# Minibinder mutants against a Chitinophaga DUF4272 protein

The target was a DUF4272 domain-containing protein from Chitinophaga, possibly a single domain of it.

Target sequence: MNDMLTWADTLESRRNALEARLYAAHIADLEITCLSYLDAAQWHFRDASTTARRVLVLYALSLAAYKPSKKPAILAWLQQQRLHFLVSAEEHQFLQGQHSDEKLQARYSWSLEGAYILAWALDLVPLAPDAASEAPIAALLSHIPHLGADTTAFIAHCHYREPEELVAEYVFNDLAVVHLRRLYEQGARTVQQLHPMAVFERRKALSWITESRPQSA

Starting minibinder: MSEQALRNQQLSQHNQAFFQYLDSLDDDDDDDSSSSSEESEREKEKLFEARIKYSEEVVDNGEFFR

This is the structural model for those sequences.
């Protein structure tokens, strides 16, 4: 054998590291049974510039949730910077709406979790966020353009972390959601080691940038 | 102080700069009054409570697990 590790040995090492992280989050009831699910060569992500644009959209949605009076300025900024193409119809409807809908504000205030994890995927912040708490959003703010700023340089200079890191983070959050589902179906009401909205939004954002991936089973 | 209370305090400290930035967005308006500042704080508290309520409702309804 001339290589340092075989394909299976490499993926087994990644599985072991991911399972250790799951155990640290008190997720002991799940196994990663298909090693090819961890093979980053089988994953295809949107280009980094598209992901950078989505970071800004998720950030803008959160600003609109916290400051509904700024929705017209936020929407104008997204249009001027050509970011509106990455805004879904539902998200656009929120940005156009009156600021009195408290439930939608609450919903979109959580988009910061997606913005943070995608910024992490772009290597803008060094640490993946803790699964038990909201992301340390202050670390994000020093690395992204603010409302009204030009976004061209930010988008042009973004690049992904290693693909293996993106895969591991996606799989961790995916399995955490499965674990939470199982616990709540069994009657649990609180889980101290997993923040449900944080995990859900991070998984959703990582899924959004994923064009294709292998089957989990 | 309990572990949960300490964790909540640490989370608030991590996000302080974001809330300071949010407050700066209000400075573009000519109408600066103390009642505007109090309404801004009340709106933040209301949204904070709504975020918790939303999280609980989505979990209870199983929406995360579809």
């Amino acid at each position: 054998m001339n290589d340092m590790l075989t394909w299976a040995d490499t993926l087994e090492s990644r599985r072991n590291a991911l399972e250790a992280r799951l155990y640290a989050a008190h997720i002991a009831d799940l196994e990663i049974t298909c090693l090819s699910y961890l093979d980053a060569a089988q994953w295809h992500f949107r280009d980094a510039s598209t992901t950078a644009r989505r970071v800004l959209v998720l950030y803008a949605l959160s600003l609109a949730a916290y400051k509904p009076s700024k929705k017209p300025a936020i929407l104008a900024w997204l249009q001027q910077q050509r970011l509106h193409f990455l805004v879904s119809a539902e998200e656009h409807q929120f940005l156009q709406g009156q600021h009195s809908d408290e439930k939608l504000q609450a919903r979109y205030s959580w988009s910061l979790e997606g913005a943070y994890i995608l910024a992490w995927a772009l290597d803008l912040v060094p640490l993946a966020p803790d699964a038990a708490s909201e992301a340390p959003i202050a670390a994000l703010l020093s690395h992204i353009p603010h409302l009204g700023a030009d976004t061209t340089a930010f988008i042009a200079h973004c690049h992904y972390r290693e693909p293996e890191e993106l895969v591991a983070e996606y799989v961790f959050n995916d399995l955490a959601v499965v674990h939470l589902r199982r616990l709540y179906e069994q009657g649990a009401r609180t889980v101290q080691q997993l923040h449900p909205m944080a995990v859900f939004e991070r998984r959703k954002a990582l899924s959004w940038i994923t064009e294709s991936r292998p089957q989990s089973a | 102080m309990s572990e949960q209370a300490l964790r909540n305090q640490q989370l608030s400290q991590h996000n302080q700069a974001f809330f300071q930035y949010l407050d700066s967005l209000d400075d573009d308006d000519d109408d600066d009054s103390s009642s505007s500042s109090e309404e801004s704080e009340r709106e933040k508290e209301k949204l904070f409570e709504a975020r918790i309520k939303y999280s609980e409702e989505v979990v209870d309804n199983g929406e995360f697990f579809r």

Every structure and binding outcome described here was predicted by computation, not measured.

## p.Gln9Leu

Gln9, in the binder's first helix, had no lasting contact with the target. Compared with the starting design, p.Gln9Leu was predicted to preserve affinity. Leucine found no partner either, which probably explains the tolerance. The starting design remained the current lead.

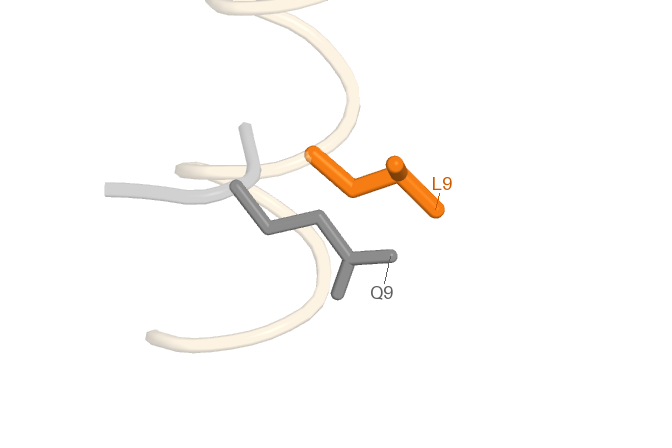
Close-up of p.Gln9Leu, with the old side chain gray and the new one orange; target residues, otherwise blue, are too distant to be drawn. Each close-up shows one of several predicted models, with close polar atoms joined by dashes; a bond that most other predictions lack is treated as absent in the text.

## p.Leu11Phe

Leu11, also in the first helix, rested against target Glu134. The predicted effect of p.Leu11Phe was favorable for binding, and the mutant became the current lead. Phenylalanine kept the same partner, while binder Glu3 reached target Thr190 and binder Gln4 engaged target Trp110 and Glu134. The larger ring may have seated the start of the helix better.

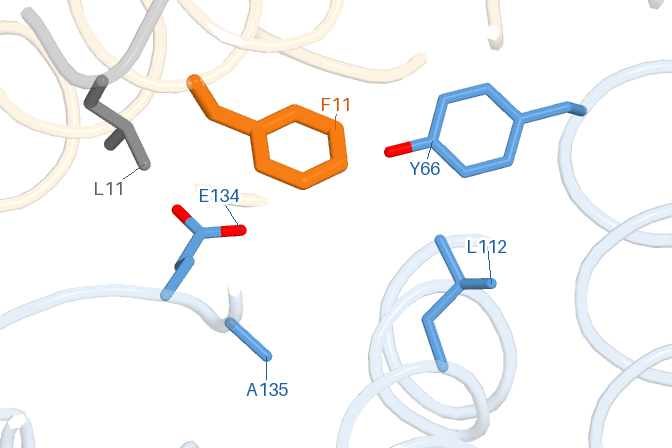
p.Leu11Phe beside target Tyr66, Leu112, Glu134 and Ala135.

## p.Arg7Lys + p.Phe11His + p.Asn15Thr + p.Phe65Met

Binder Arg7 hydrogen-bonded to the target backbone at Val191 and Leu194, as did Asn15, in the following loop, at Ile137 and Ala138. Phe11 touched target Glu134, and Phe65, in the binder's tail, lay among target Val177, Arg181, Tyr184, Pro196 and Phe200.

The computed verdict was a loss. The binder repositioned, Lys7 and Met65 fell out of contact, and Thr15 moved to target Tyr66. A new hydrogen bond from His11 to target His195 apparently could not compensate, though no single mutation could be blamed.

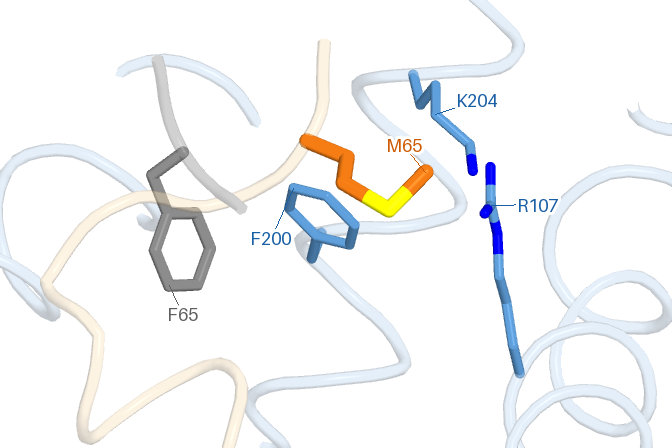
p.Phe65Met with target Arg107, Phe200 and Lys204.

## p.Arg7Ile + p.Phe11Arg + p.Leu22Met + p.Leu47Ser

Besides Arg7 and Phe11, this mutant replaced binder Leu22, which lay against target Tyr66 and Lys67 from the second helix, and Leu47, which met target Tyr66, Gln105 and Ser109 from the third.

In the model, it seemed to bind far less strongly than the current lead, and no reliable placement emerged. Isoleucine cannot reproduce arginine's hydrogen bonds, and serine offers little of leucine's nonpolar surface, so several losses may have compounded.

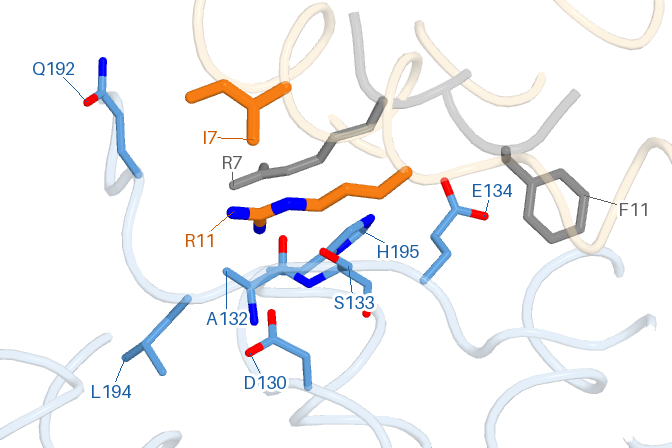
p.Phe11Arg and p.Arg7Ile near target Glu134, Gln192, Leu194 and His195.

## p.Phe11Gln + p.Asn15His + p.Gln16Asp + p.Leu22Val

Binder Phe11 touched target Glu134, Asn15 held the backbone of target Ile137 and Ala138, and Leu22 met target Tyr66 and Lys67. Gln16, in the second helix, had no regular partner.

The combination was predicted to preserve affinity and was not carried forward. In a shifted arrangement, Gln11 stayed on target Glu134, His15 hydrogen-bonded to target Tyr66, and Val22 added target Leu63, while Asp16 remained free. These new contacts may have offset the lost backbone bonds.

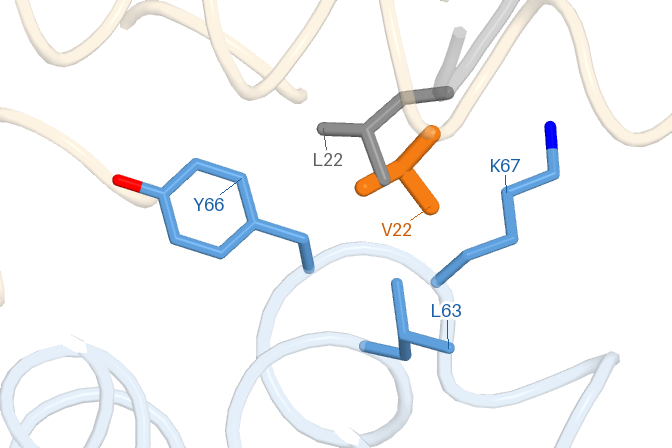
p.Leu22Val against target Leu63, Tyr66 and Lys67.

## p.Asp23Pro + p.Asp26Ser + p.Phe64Met + p.Arg66Gly

In the binder's second helix, Asp23 grazed target Lys67 and Asp26 formed a salt bridge with it. In the tail, Phe64 covered target Met197 and Phe200, and Arg66 brushed target Arg181.

The predicted effect was strongly unfavorable. The binder moved, and of the new residues only Met64 touched the target, at Pro196 and Phe200. A helix-disrupting proline and the missing salt bridge were plausible causes, but neither was tested alone.

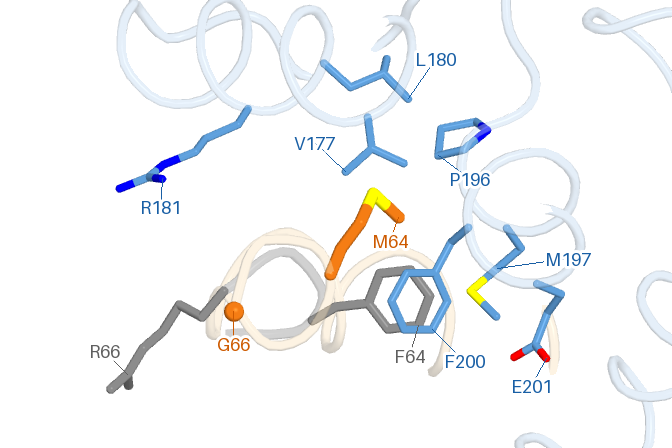
p.Phe64Met and p.Arg66Gly near target Arg181, Pro196, Met197 and Phe200.

## p.Phe19Tyr

Phe19, in the binder's second helix, leaned on target Tyr66. The computed verdict on p.Phe19Tyr was a loss. Tyrosine kept that contact, but its hydroxyl gained no hydrogen bond to the target, and binder Glu3 and Gln4 lost contacts. The local interactions did not clearly explain the decline.

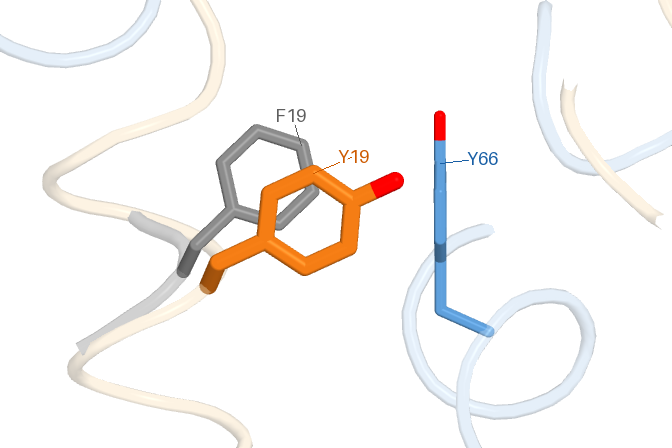
p.Phe19Tyr next to target Tyr66.

## p.Asn15Ile

Binder Asn15 lay against target Ile137 and hydrogen-bonded to the backbone there and at Ala138. The p.Asn15Ile variant appeared, in the prediction, to bind less strongly than the current lead. Ile15 settled on target Tyr66 as the binder shifted. Its hydrocarbon side chain could not replace the amide's hydrogen bonds, which had probably helped position the binder.

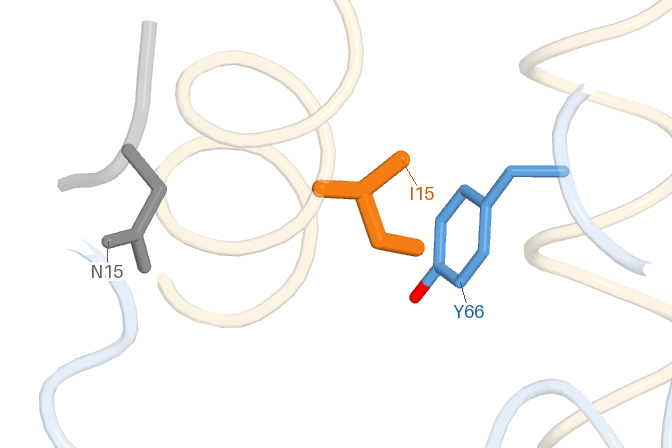
p.Asn15Ile beside target Tyr66.

## p.Glu43Trp

Glu43, in the binder's third helix, formed a salt bridge with target Lys67. Compared with the current lead, p.Glu43Trp was predicted to reduce affinity. Tryptophan lay against target Tyr66 and Pro68, but the salt bridge disappeared, along with the hydrogen bond from binder Ser40 to the same lysine. Polar pairing seemed more useful here than added bulk.

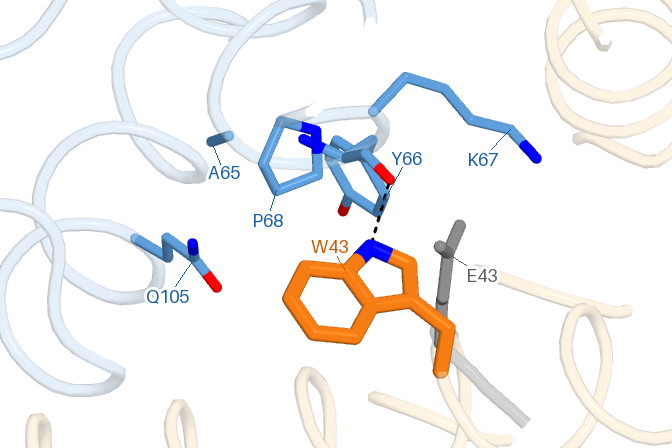
p.Glu43Trp among target Tyr66, Lys67, Pro68 and Gln105.

## p.Arg7Glu

From the first helix, binder Arg7 reached target His195 and the backbone of Val191 and Leu194. The predicted effect of reversing its charge was unfavorable. Glu7 held no lasting contact, and binder Glu3 and Gln4 lost interactions too. Glutamate is shorter and cannot donate hydrogen bonds to backbone carbonyls, which likely released this end of the helix.

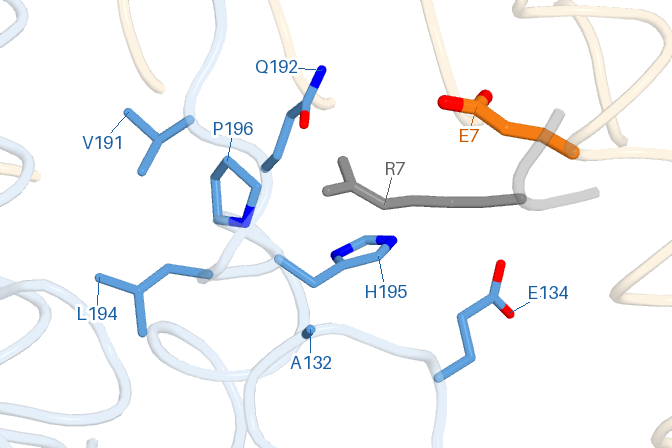
p.Arg7Glu near target Glu134, Val191, Leu194 and His195.

## p.Leu47Ala + p.Phe48Glu + p.Tyr54His + p.Phe64Arg

Along the binder's third helix, Leu47 met target Tyr66, Gln105 and Ser109, Phe48 grazed target Tyr66, and Tyr54 nestled among target Lys103, Ala106, Arg107, Trp110 and Met197. In the tail, Phe64 covered target Met197 and Phe200.

The computed verdict was a large loss, with no dependable model of the complex. Each mutation shrank a side chain or made it charged, so the combined removal of nonpolar surface was a likely cause.

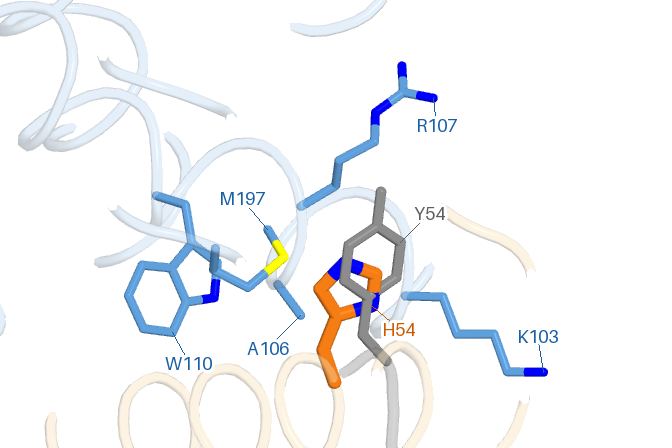
p.Tyr54His among target Lys103, Ala106, Arg107, Trp110 and Met197.

## p.Tyr21Trp

Tyr21, in the binder's second helix, touched target Leu63 and His146 and hydrogen-bonded to the backbone of Leu147. Modelling suggested that the p.Tyr21Trp variant bound less strongly than the current lead. Tryptophan kept the packing and added target Tyr59, but lost the hydrogen bond. Tyrosine's hydroxyl was apparently worth more than a larger ring.

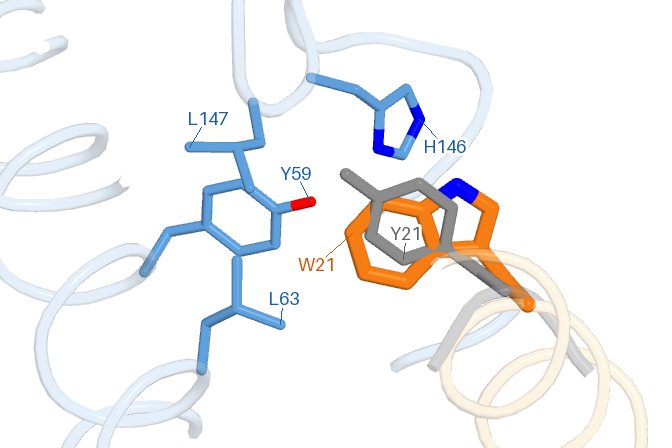
p.Tyr21Trp with target Tyr59, Leu63, His146 and Leu147.

## p.Gln4Tyr + p.Phe18Leu + p.Glu43Gln + p.Arg51Trp

Binder Gln4 engaged target Trp110, Glu134 and His195, and Phe18 sat among target Leu63, Tyr66, Leu112, Ile137 and Leu141. Glu43 paired with target Lys67. Arg51, in the third helix, paired with target Glu134 and hydrogen-bonded to target Tyr66 and Ser109.

Together, the mutations were predicted to reduce affinity sharply, and the binder could not be placed with confidence. Removing charged partners while shrinking a well-enclosed ring may have been too much, although the individual costs were unresolved.

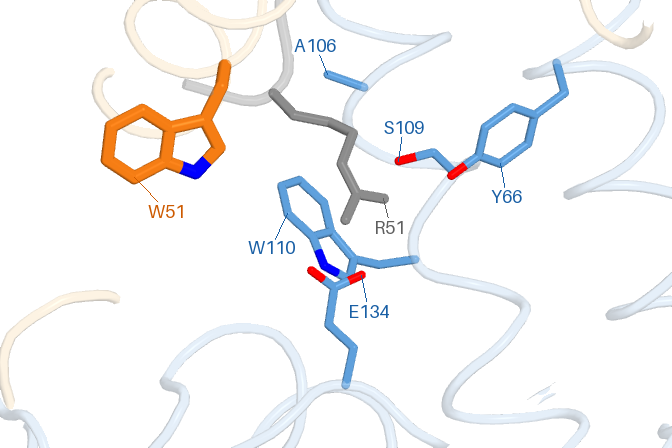
p.Arg51Trp amid target Tyr66, Ala106, Ser109, Trp110 and Glu134.

## p.Gln13Lys + p.His14Glu + p.Ala50Leu + p.Phe64Leu

In the binder's first helix, Gln13 had no regular partner and His14 skimmed target Ala138. Ala50, in the third helix, touched target Glu102, and Phe64 covered target Met197 and Phe200.

The predicted effect was favorable, and this mutant became the current lead. All the new residues behaved much like the old ones, while binder Arg51 gained packing against target Ser109. Leu50 may have filled space better, or Lys13 and Glu14 may have steadied their helix, but the contacts did not reveal which mutation helped.

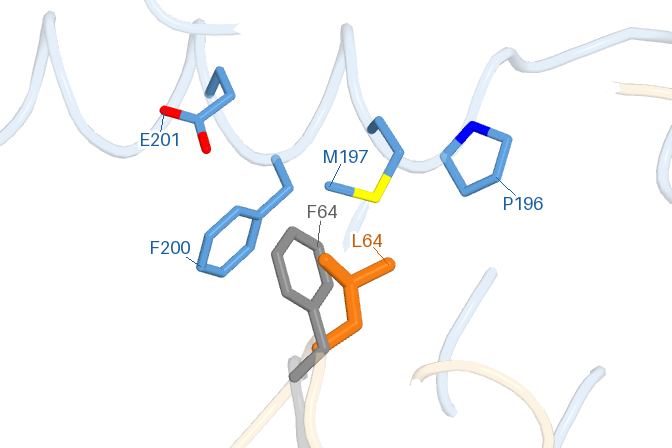
p.Phe64Leu against target Pro196, Met197, Phe200 and Glu201.

## p.Arg51Ser

Binder Arg51 lay along target Ala106, Ser109 and Trp110, hydrogen-bonded to target Tyr66 and Ser109, and formed a salt bridge with target Glu134. The computed verdict on p.Arg51Ser was a large loss, and no credible bound arrangement remained. Serine has neither the reach nor the charge to link those residues, so this lone mutation marked Arg51 as a probable anchor.

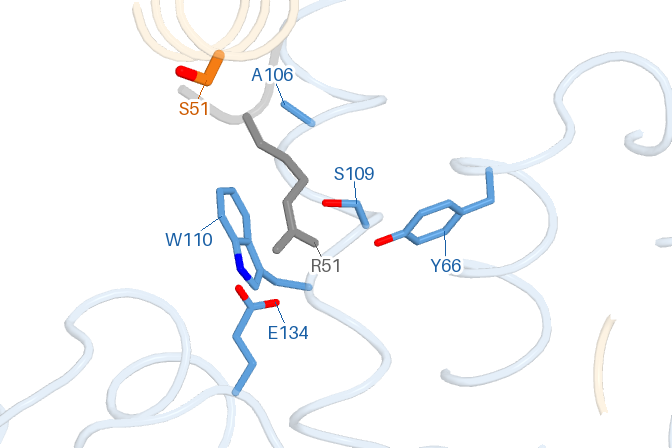
p.Arg51Ser amid target Tyr66, Ala106, Ser109, Trp110 and Glu134.

## p.Lys13Pro + p.Asn15His + p.Ala17Leu + p.Val59Ile

Binder Lys13 was free of the target, Asn15 held the backbone of target Ile137 and Ala138, and Ala17 brushed target Ala138 and Leu141. Val59, late in the third helix, met target Tyr184 and Arg189.

This variant seemed, by prediction, to bind less strongly than the current lead. His15 bonded to target Tyr66 as binder Glu14 took over the backbone bonds, and Ile59 touched target Tyr184 and Pro196. Pro13 and Leu17 had no partners, and binder Arg7 lost its backbone bonds. Since His15 had appeared in a neutral mutant earlier, distortion of the first helix by proline was a reasonable, unproven suspect.

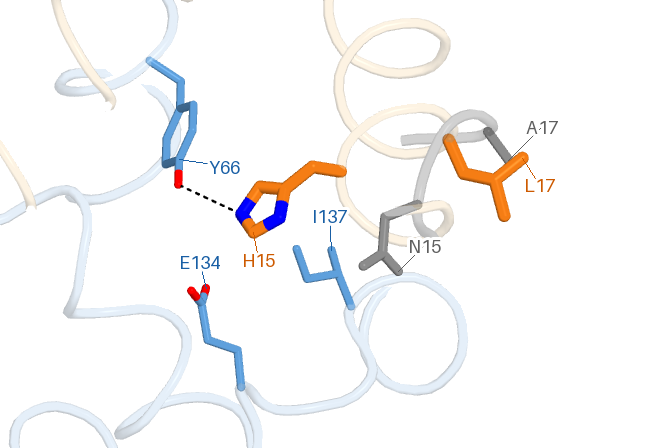
p.Asn15His and p.Ala17Leu near target Tyr66, Glu134 and Ile137.

## p.Arg7Glu

In the current lead, binder Arg7 still touched target His195 and held the backbone of Val191 and Leu194. In this background, p.Arg7Glu was predicted to reduce affinity. Glu7 again disengaged, and a new salt bridge between binder Lys46 and target Glu102 did not make up for it. The repeat supported a preference for a long hydrogen-bond donor here.

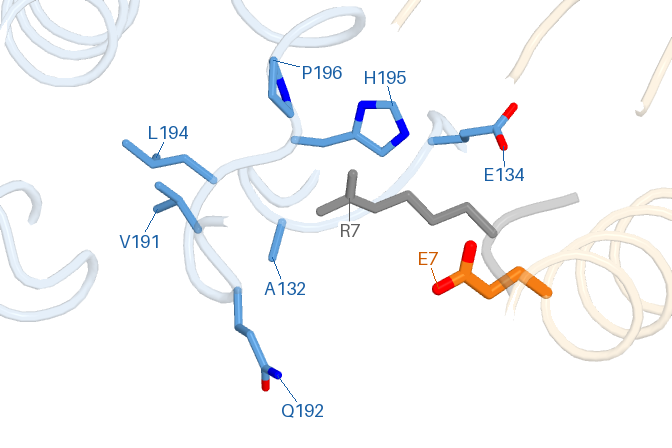
p.Arg7Glu near target Val191, Gln192, Leu194 and His195.

## p.Asn15Phe

Binder Asn15 linked the loop after the first helix to the backbone of target Ile137 and Ala138. The predicted effect of p.Asn15Phe was strongly unfavorable. Phenylalanine touched target Ile137 but made no hydrogen bonds, and binder Arg7 lost its own backbone bonds. The bulky ring may have displaced the first helix, which would explain a steeper drop than with isoleucine.

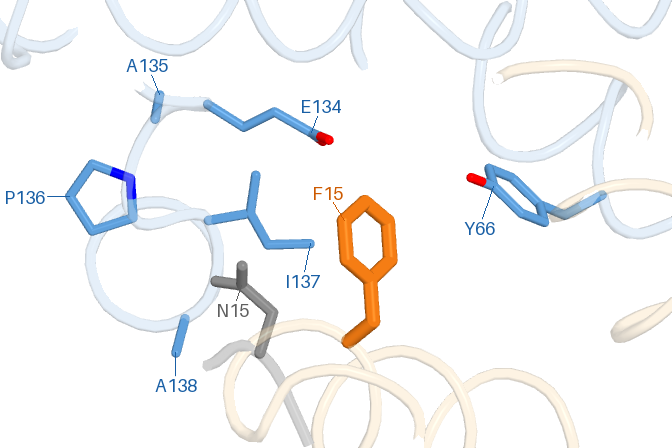
p.Asn15Phe beside target Tyr66, Glu134, Pro136, Ile137 and Ala138.

## Final design

The best design carried p.Leu11Phe + p.Gln13Lys + p.His14Glu + p.Ala50Leu + p.Phe64Leu. It was predicted to bind far better than the starting minibinder, with a confidently modelled interface.

Final sequence: MSEQALRNQQFSKENQAFFQYLDSLDDDDDDDSSSSSEESEREKEKLFELRIKYSEEVVDNGELFR

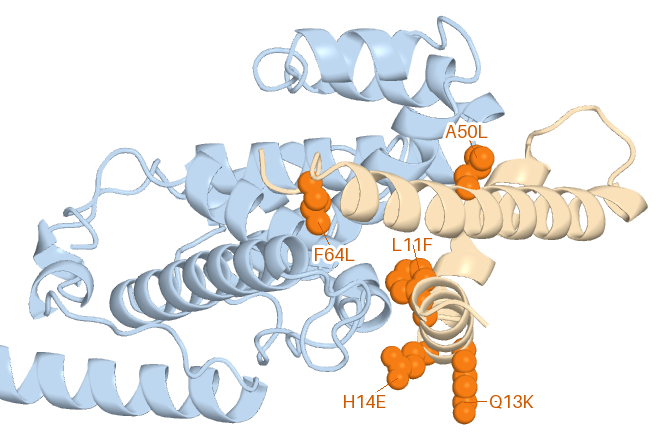
The final complex, with the target pale blue, the binder pale orange and side chains that differ from the start as orange spheres.

## What the target wants from a binder

The predictions favored precisely placed polar side chains. These were arginine at binder position 51 to link target Tyr66, Ser109 and Glu134, arginine at 7 for the backbone of target Val191 and Leu194, and tyrosine at 21 for the backbone of target Leu147. Asparagine suited position 15, facing target Ile137 and Ala138, although histidine was tolerated in one combination. Target Lys67 favored an acidic partner at 43 and also paired with binder Asp26.

For packing, the models preferred phenylalanine to leucine at binder position 11 and to tyrosine at 19. Binder Phe18 occupied the hydrophobic patch around target Leu63 and Ile137, Leu22 and Leu47 flanked target Tyr66, Tyr54 lay by target Trp110, and Phe65 by target Tyr184 and Phe200. These were changed only in combinations, so their individual importance is less certain, as is that of the leucines adopted at 50 and 64.

The predictions argued against shortening binder Arg51, reversing the charge at 7, or trading the polar interactions at 15, 21 and 43 for hydrophobic bulk. More tentatively, they disfavored prolines within helices and stripping several nonpolar contacts at once.